An arginine projects from a helix of the target, a NIPSNAP family containing protein from Mycobacteriales, offering a binder both a positive charge and a long stem to pack against. The binder here is a nanobody, and each chain is numbered sequentially from its first residue. All structures and outcomes below are computed by a model, and none has been tested in the laboratory.

Target sequence: MYIELYEYTVNEGMWQEWEAFMARAVPYQESRGMRVLGLYWADHDHTRFVWMRQFDNDDQRDRVYSAVYDSEFWVQNMLPEVRRLAVTGSSRTTRLDPFPETTASKTGNREGAESETV

Starting nanobody: EVQLLESGGGEVQPGGSLRLSCAASGFTFSFYAMSWYRQAPGKQREWVSTISRRGITGYAESVKGRFTISRDNAKNTLYLQMSSLRAEDTAVYYCATDFSDSDLDPGDKFIDYWGQGTLVTVKP

Modelled complex:
Amino acid sequence: MYIELYEYTVNEGMWQEWEAFMARAVPYQESRGMRVLGLYWADHDHTRFVWMRQFDNDDQRDRVYSAVYDSEFWVQNMLPEVRRLAVTGSSRTTRLDPFPETTASKTGNREGAESETV
Amino acid sequence: EVQLLESGGGEVQPGGSLRLSCAASGFTFSFYAMSWYRQAPGKQREWVSTISRRGITGYAESVKGRFTISRDNAKNTLYLQMSSLRAEDTAVYYCATDFSDSDLDPGDKFIDYWGQGTLVTVKP
């Protein structure tokens, strides 16, 4: 288990439209298995958008990404809004691994469902 | 080495049609989404259309219904069929790809590879 923290720059004057877009996008992303932990604006500024998503492992992440971003709905309806509202190439991704004392189930199970750092 | 080579640009009358091609080499073409961008003189480069690796297409509102993106994975070639051309379609057209697994994710990565471009001129 790990968390991906994503940051984007939203185009000047577009922050309200970005909020409306994310209100439509997140339910769709969740319906395809994405686990969204939160949506935020950084530093009291409507320019830098931050959100976090949780994944079991890289294989599960790849399946969720394919189910969302390769879909007809995303490519036809959502992608044009992304290209209009956000600055291309402004993203930053940070992977957050849990502390070593943390396990996925709190049961001590190991089957590689969690970070290999524990 | 990744190479993208656009062709098929030229001059056309308003209402005319053109077909652009982009020959790709140096990577496994069928694994990646491919895009067309354009840049008019004095303007920023703008997104035109994307085709996913599975053939799903998306369009900018300004070209929807007039342009059709397609791909031939056997020939490693991306196409843009343009019809009902207008003066505002005058631009240098670029094909592009991003090798990220999430190149369709919002703001994920800068497009890493561009062709040299092909000029489309729609006469006033």

That arginine, Arg83, joins target Leu79 and Pro80 against the nanobody's framework residue Trp47. In the CDR2 loop, Ile56 rests on target Glu72 and Val75, while Arg53 pairs with target Asp70. CDR3 reaches an aromatic patch that includes target Tyr69 and Trp74. Each candidate alters the current lead, initially this starting nanobody.

## Candidate 1

In CDR3, proline 106 changes to arginine and glycine 107 to serine. Pro106 lies against target Tyr69, Trp74 and Val82 and has a backbone hydrogen bond to Tyr8; Gly107 has one to target Ser91. The candidate ranks about level, and the lead stands. The nanobody shifts, and neither new residue keeps a steady contact. The contacts do not explain why this costs so little.

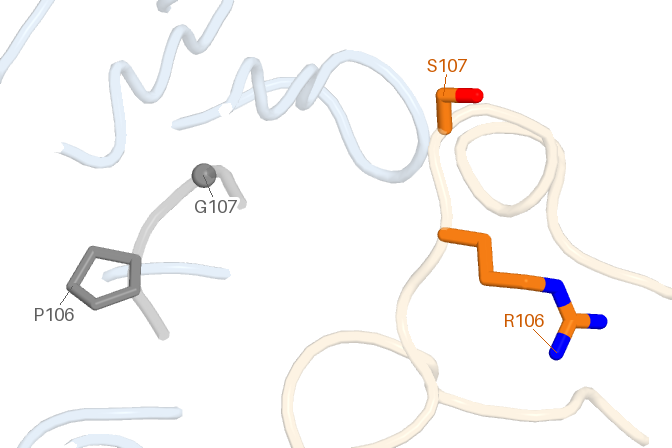
Proline 106 to arginine and glycine 107 to serine, with the old binder overlaid on the new pose: old side chains are gray, new ones orange, and target residues blue, though none is near enough to appear here. Each close-up shows one of several predicted models, with close polar atoms joined by dashes; some don't hold up in repeat predictions, and the text doesn't count them.

## Candidate 2

Isoleucine 56 to threonine alters the CDR2 contact with target Glu72 and Val75, while glycine 107 to alanine adds a methyl group near target Ser91. Computed binding falls sharply, and the model finds no reliable placement. A more polar residue at 56 or a stiffer backbone at 107 could be responsible.

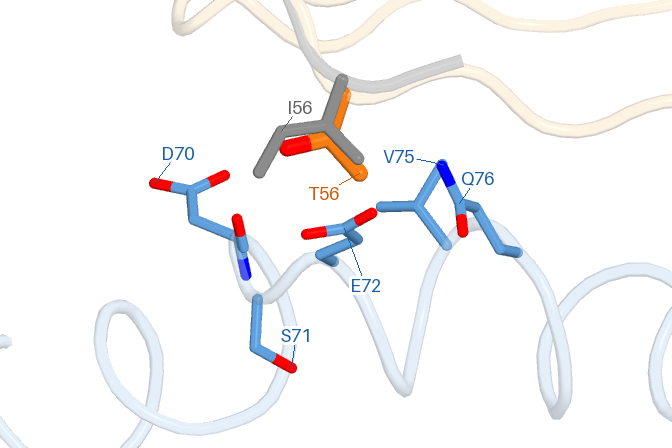
Isoleucine 56 to threonine, overlaid on the earlier pose beside target Glu72 and Val75.

## Candidate 3

Serine 52, which grazes target Asp70 and Val75 from CDR2, changes to arginine, and proline 106, on the aromatic patch, to tryptophan. This pair ranks far lower. No dependable complex emerges, perhaps because one or both larger side chains crowd the interface.

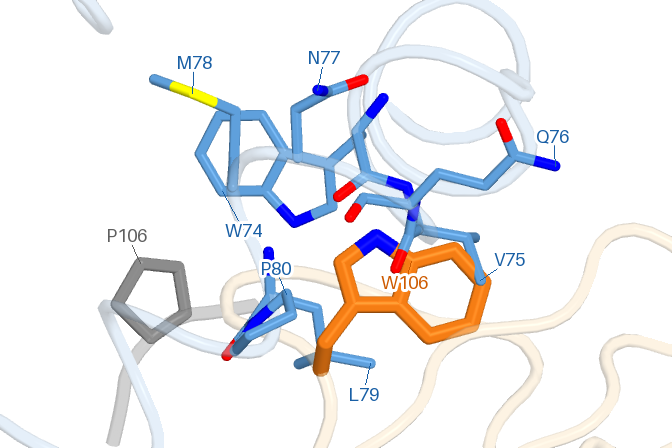
Proline 106 to tryptophan, overlaid on the earlier pose near target Trp74 and Leu79.

## Candidate 4

Both changes fall in CDR2: arginine 53 to serine and threonine 57 to valine. Arg53 forms a salt bridge with target Asp70, and Thr57 brushes target Val75 and Gln76. By the model, the candidate is far less likely to bind. Its placement is uncertain; the starting pose may depend on that salt bridge, although the valine could also contribute.

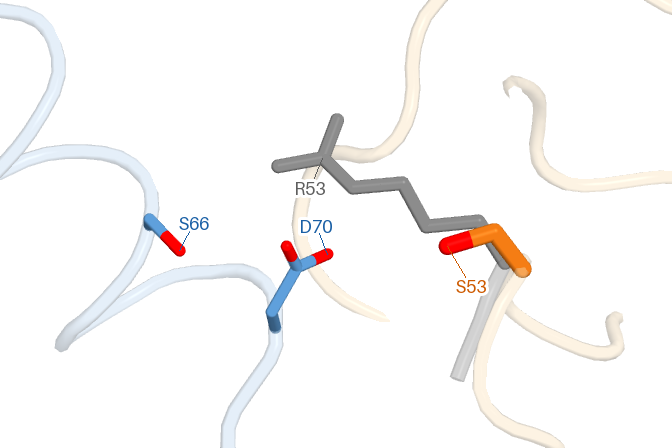
Arginine 53 to serine, overlaid on the earlier pose with target Ser66 and Asp70.

## Candidate 5

In CDR3, serine 100, which has no steady partner, changes to leucine, and proline 106, against target Tyr69, Trp74 and Val82, to arginine. The pair is predicted to improve binding and becomes the current lead.

In a shifted pose, Leu100 packs against target Val75, and binder Asp98 gains a salt bridge to Arg83. These gains plausibly outweigh the repulsion between Arg106 and nearby target Arg61. Arg106 brought no gain alongside Ser107, which hints that the leucine matters, but neither change is tested alone.

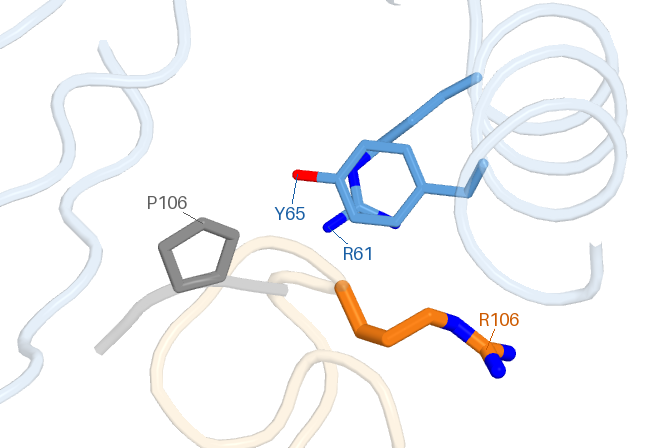
Proline 106 to arginine near target Arg61 and Tyr65, with the old binder overlaid on the new pose.

## Candidate 6

Arginine 54 changes to serine in CDR2, and aspartate 108 to glutamate in CDR3. Arg54 hydrogen bonds to the backbone of target Asp70, whereas Asp108 now has no lasting contact. The candidate comes out ahead in the prediction, and both changes carry forward.

The pose moves again. Binder Ser54 and Ser52 hydrogen bond to Asp70, which loses its salt bridge with binder Arg53, and binder Thr57 gains a backbone hydrogen bond to target Gln76. Glu108 finds no partner. Small hydroxyl side chains may let CDR2 settle more closely around the aspartate.

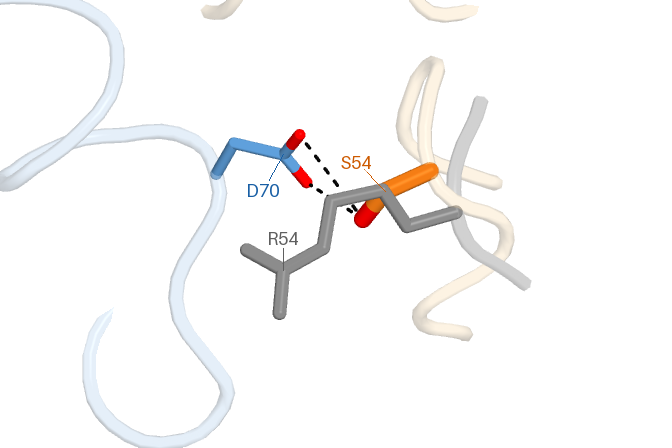
Arginine 54 to serine beside target Asp70.

## Candidate 7

Aspartate 98 to alanine and leucine 100 to glycine shorten two CDR3 residues. Asp98 pairs with target Arg83, and Leu100 now rests on target Tyr6. Predicted binding drops steeply, with no trustworthy pose. Removing a charge pair and a hydrophobic contact together probably leaves the loop poorly anchored.

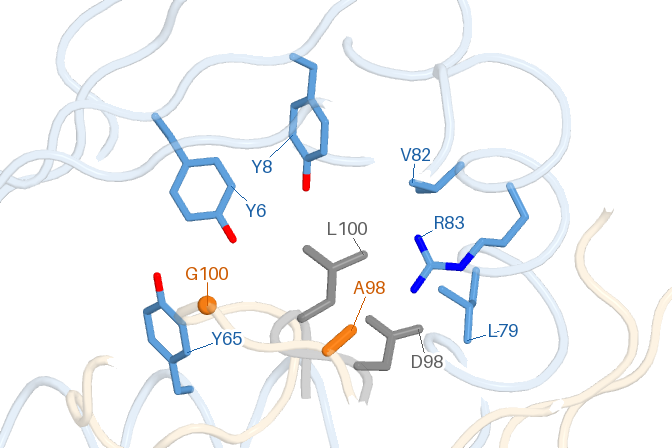
Aspartate 98 to alanine and leucine 100 to glycine, overlaid on the earlier pose near target Tyr6 and Arg83.

## Candidate 8

Isoleucine 56, lying across target Ser71, Glu72 and Val75, changes to glycine, and aspartate 98, the partner of Arg83, to glutamate. The result ranks far below the current lead. Glu98 keeps the salt bridge, but Gly56 only skims Val75, the pose shifts, and binder Thr57 loses its bond to target Gln76. Lost packing is a likely cause, though the longer acid may also displace the nanobody.

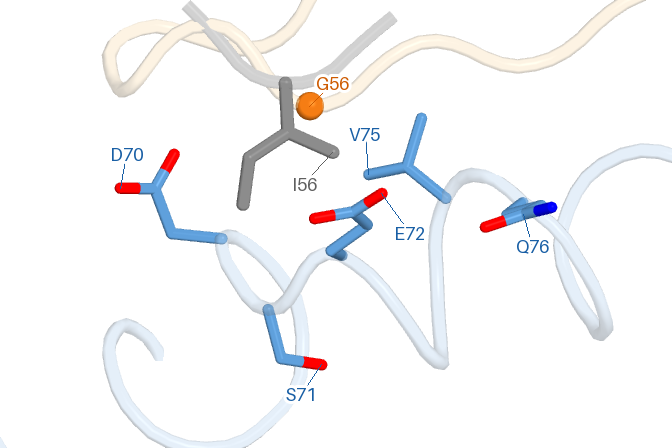
Isoleucine 56 to glycine beside target Ser71, Glu72 and Val75.

## Candidate 9

In CDR2, arginine 53 changes to histidine and tyrosine 59 to isoleucine. Their contacts are light, Arg53 with target Ser66 and Asp70, Tyr59 with target Pro80. The changes are predicted to impair binding severely. His53 packs against Asp70 and Ile59 makes a backbone hydrogen bond to target Gln76, but the shifted nanobody loses Trp47's packing on Leu79 and Arg83, along with Thr57's bond. The new contacts apparently cannot repay those losses.

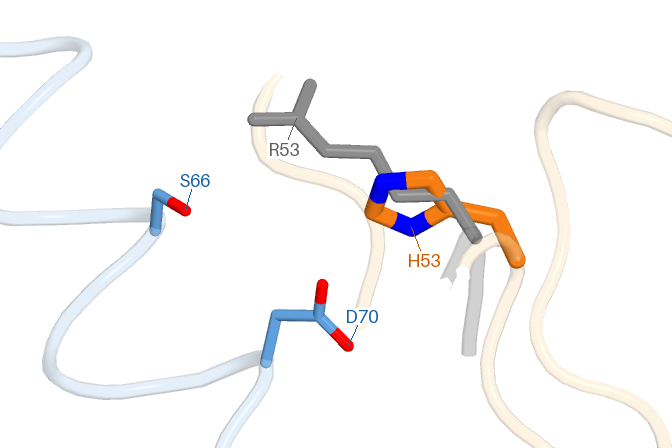
Arginine 53 to histidine with target Ser66 and Asp70.

## Candidate 10

Aspartate 103 changes to proline and leucine 104 to serine. Both CDR3 residues brush target Arg61, and Asp103 also lies by target Asp62. Computed binding goes up, making this the current lead. Pro103 stays in light contact, while Ser104 gains a backbone hydrogen bond to Asp62. The pair may help by removing an acid near another acid, stiffening the loop and replacing a hydrophobic side chain that had little to pack against.

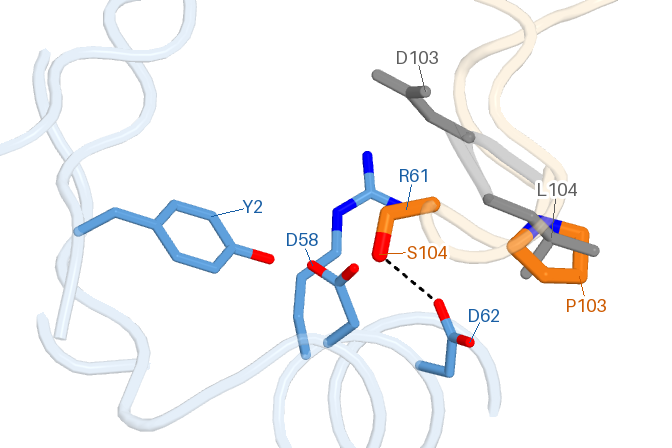
Aspartate 103 to proline and leucine 104 to serine near target Arg61 and Asp62, with the old binder overlaid on the new pose.

## Candidate 11

Leucine 100, against target Tyr6, changes to phenylalanine, and aspartate 105, just reaching target Asp62, to tyrosine. The prediction hardly moves, so neither is kept. Phe100 meets target Tyr69, Trp74 and Leu79, while Tyr105 stays peripheral. Binder Phe110 gains packing on target Arg61, but binder Asp101 leaves Tyr69, suggesting an even trade.

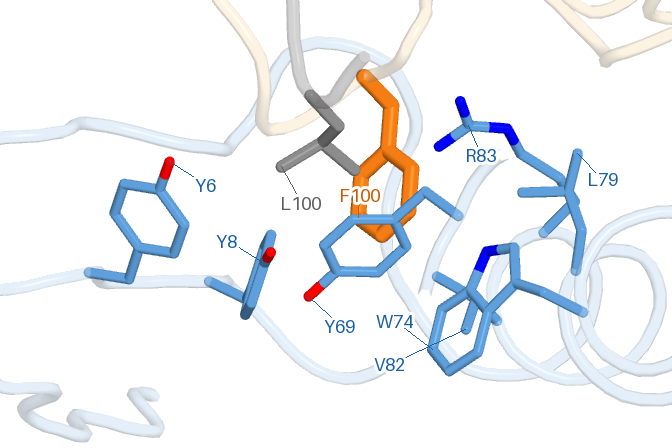
Leucine 100 to phenylalanine among target Tyr6, Tyr69, Trp74 and Leu79.

## Candidate 12

Isoleucine 56 to valine trims the side chain on target Ser71, Glu72 and Val75, and serine 104 to proline replaces the residue bonded to target Asp62. The candidate comes out far behind in the prediction. Val56 no longer packs on Ser71, and Pro104, which lacks an amide hydrogen, trades the bond for packing on target Arg61. Binder Leu100 leaves Tyr6 as binder Phe99 meets target Tyr8. Either change could account for the decline.

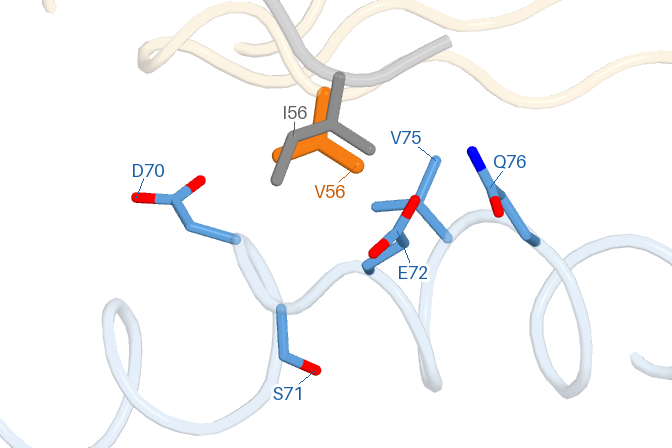
Isoleucine 56 to valine with target Ser71, Glu72 and Val75.

## Candidate 13

Glycine 58 in CDR2 and serine 102 in CDR3 each change to aspartate. Gly58 grazes target Val75, and Ser102 target Arg61 and Tyr65. Binding becomes much less likely by the model, which cannot place the nanobody with confidence. Charged groups may be costly to accommodate where these small residues approach the target.

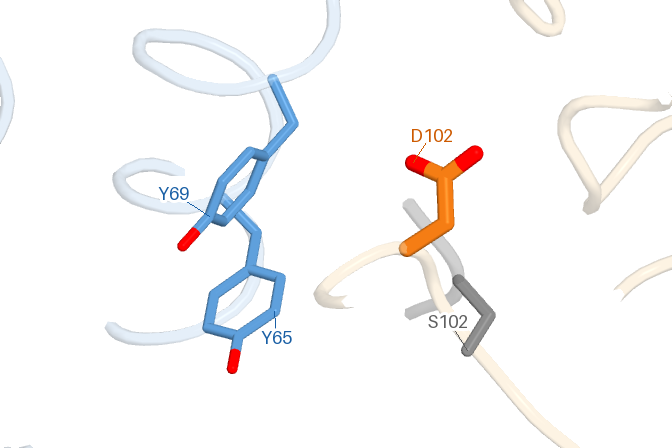
Serine 102 to aspartate, overlaid on the earlier pose near target Tyr65 and Tyr69.

## Candidate 14

Serine 52, hydrogen bonded to target Asp70, changes to tyrosine, and isoleucine 56, on target Ser71, Glu72 and Val75, to leucine. This candidate ranks much lower and has no reliable pose. The ring probably cannot fit where serine does, and leucine's different branching may suit the surface less well.

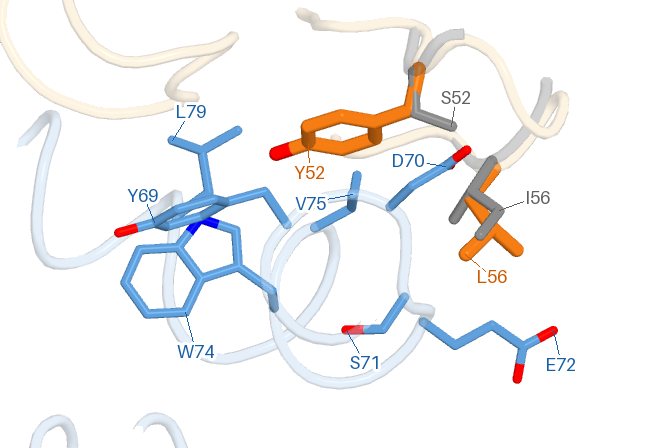
Serine 52 to tyrosine and isoleucine 56 to leucine, overlaid on the earlier pose around target Asp70 and Val75.

## Candidate 15

Serine 54 to arginine is paired with serine 102 to glycine. Ser54 hydrogen bonds to target Asp70, while Ser102 lightly touches target Arg61 and Tyr65. Computed binding goes down. In a shifted pose, Arg54 merely packs against Asp70, binder Arg53 regains its salt bridge, and Gly102 makes a backbone bond to target Arg83. Binder Thr57 loses Gln76, and Leu100 moves from target Tyr6 to Tyr69. The salt bridge seems a poor substitute for the lost hydrogen bonds.

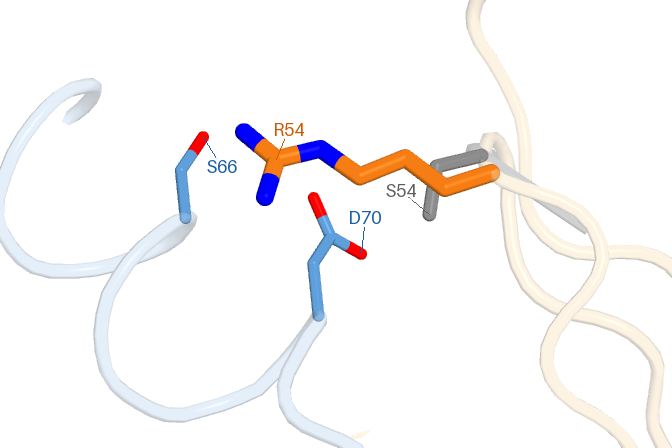
Serine 54 to arginine near target Ser66 and Asp70.

## Candidate 16

Threonine 57, with its backbone bond to target Gln76, changes to serine, and aspartate 105, at the edge of target Asp62, to valine. Predicted binding is essentially unchanged, and the current lead stays. Ser57 keeps the bond, which presumably needs no methyl group, and Val105 only brushes target Asp58.

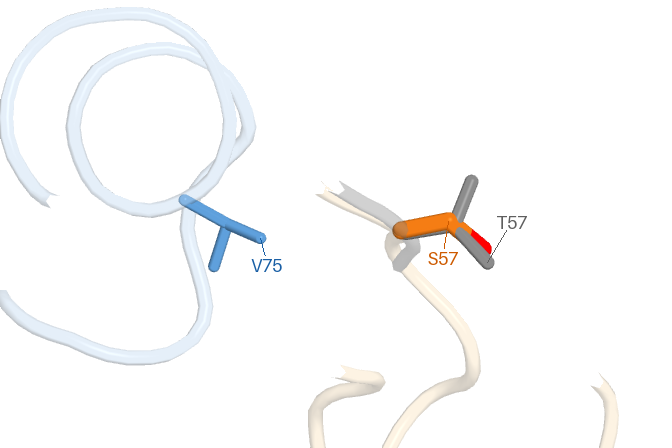
Threonine 57 to serine beside target Val75.

## Candidate 17

Threonine 57 to serine now accompanies aspartate 105 to alanine, at the same contacts with target Gln76 and Asp62. The candidate ranks alongside the current lead without replacing it. Ser57 holds its bond, and Ala105 grazes target Arg61. Binder Leu100 and Asp101 lose their packing on target Tyr6 and Tyr69, suggesting that these particular contacts are dispensable.

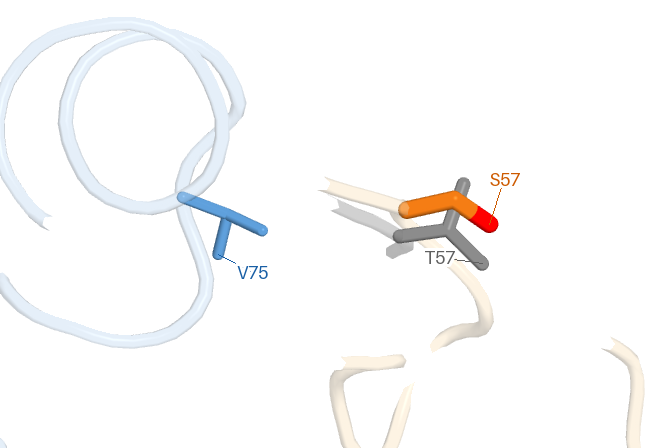
Threonine 57 to serine, with target Val75 alongside.

## Candidate 18

Serine 54, bonded to target Asp70, changes to histidine, and proline 103, near target Arg61 and Asp62, to tyrosine. The model predicts greatly impaired binding. His54 packs against Asp70 without hydrogen bonding, and binder Ser52 loses its bond too, although binder Arg53 recovers the salt bridge. Tyr103 finds no steady partner, and binder Asp101 leaves target Tyr69. Disruption around Asp70 is a plausible cause, possibly compounded by a looser CDR3.

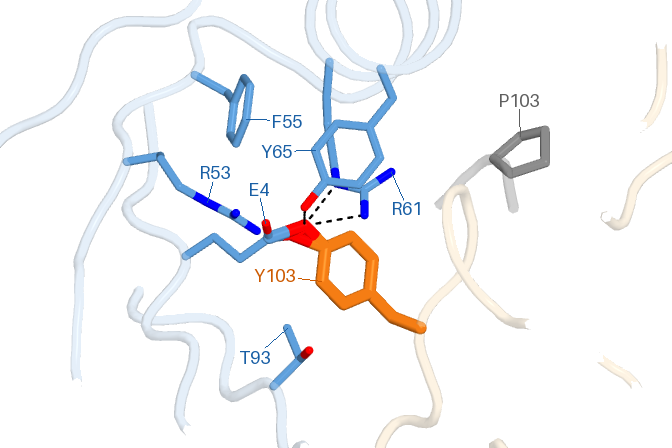
Proline 103 to tyrosine near target Phe55, Arg61 and Tyr65, with the old binder overlaid on the new pose.

## What the predictions favor

Candidate 10 is the best design overall and ranks far above the start. It carries Ser54, Leu100, Pro103, Ser104, Arg106 and Glu108, and its interface is predicted with confidence.

Final nanobody: EVQLLESGGGEVQPGGSLRLSCAASGFTFSFYAMSWYRQAPGKQREWVSTISRSGITGYAESVKGRFTISRDNAKNTLYLQMSSLRAEDTAVYYCATDFLDSPSDRGEKFIDYWGQGTLVTVKP

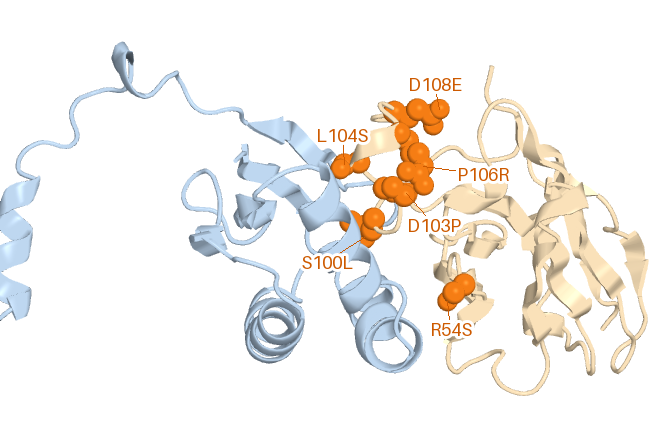
The final complex, with the target pale blue, the nanobody pale orange, and side chains that differ from the start as orange spheres.

The predictions favor a binder that surrounds target Arg83 with an acid at position 98 and the framework aromatics Tyr37 and Trp47. Binder Trp47 and Thr50 also cover target Leu79, and Trp114 meets target Thr88. In CDR2, they favor small hydrogen bond donors at 52 and 54 for target Asp70, isoleucine at 56 against Ser71, Glu72 and Val75, and a backbone bond from 57 to Gln76. In CDR3, they favor a sizeable hydrophobic residue at 100, with proline and serine at 103 and 104 beside target Asp62. Position 105 accepts varied side chains.

Because the changes come in pairs, these preferences remain inferences. With that caution, the predictions argue against bulky residues at 52 or 54, replacing Ile56, placing acids at both 58 and 102, stripping the side chains from 98 and 100, or gaining new contacts at the expense of Trp47's packing.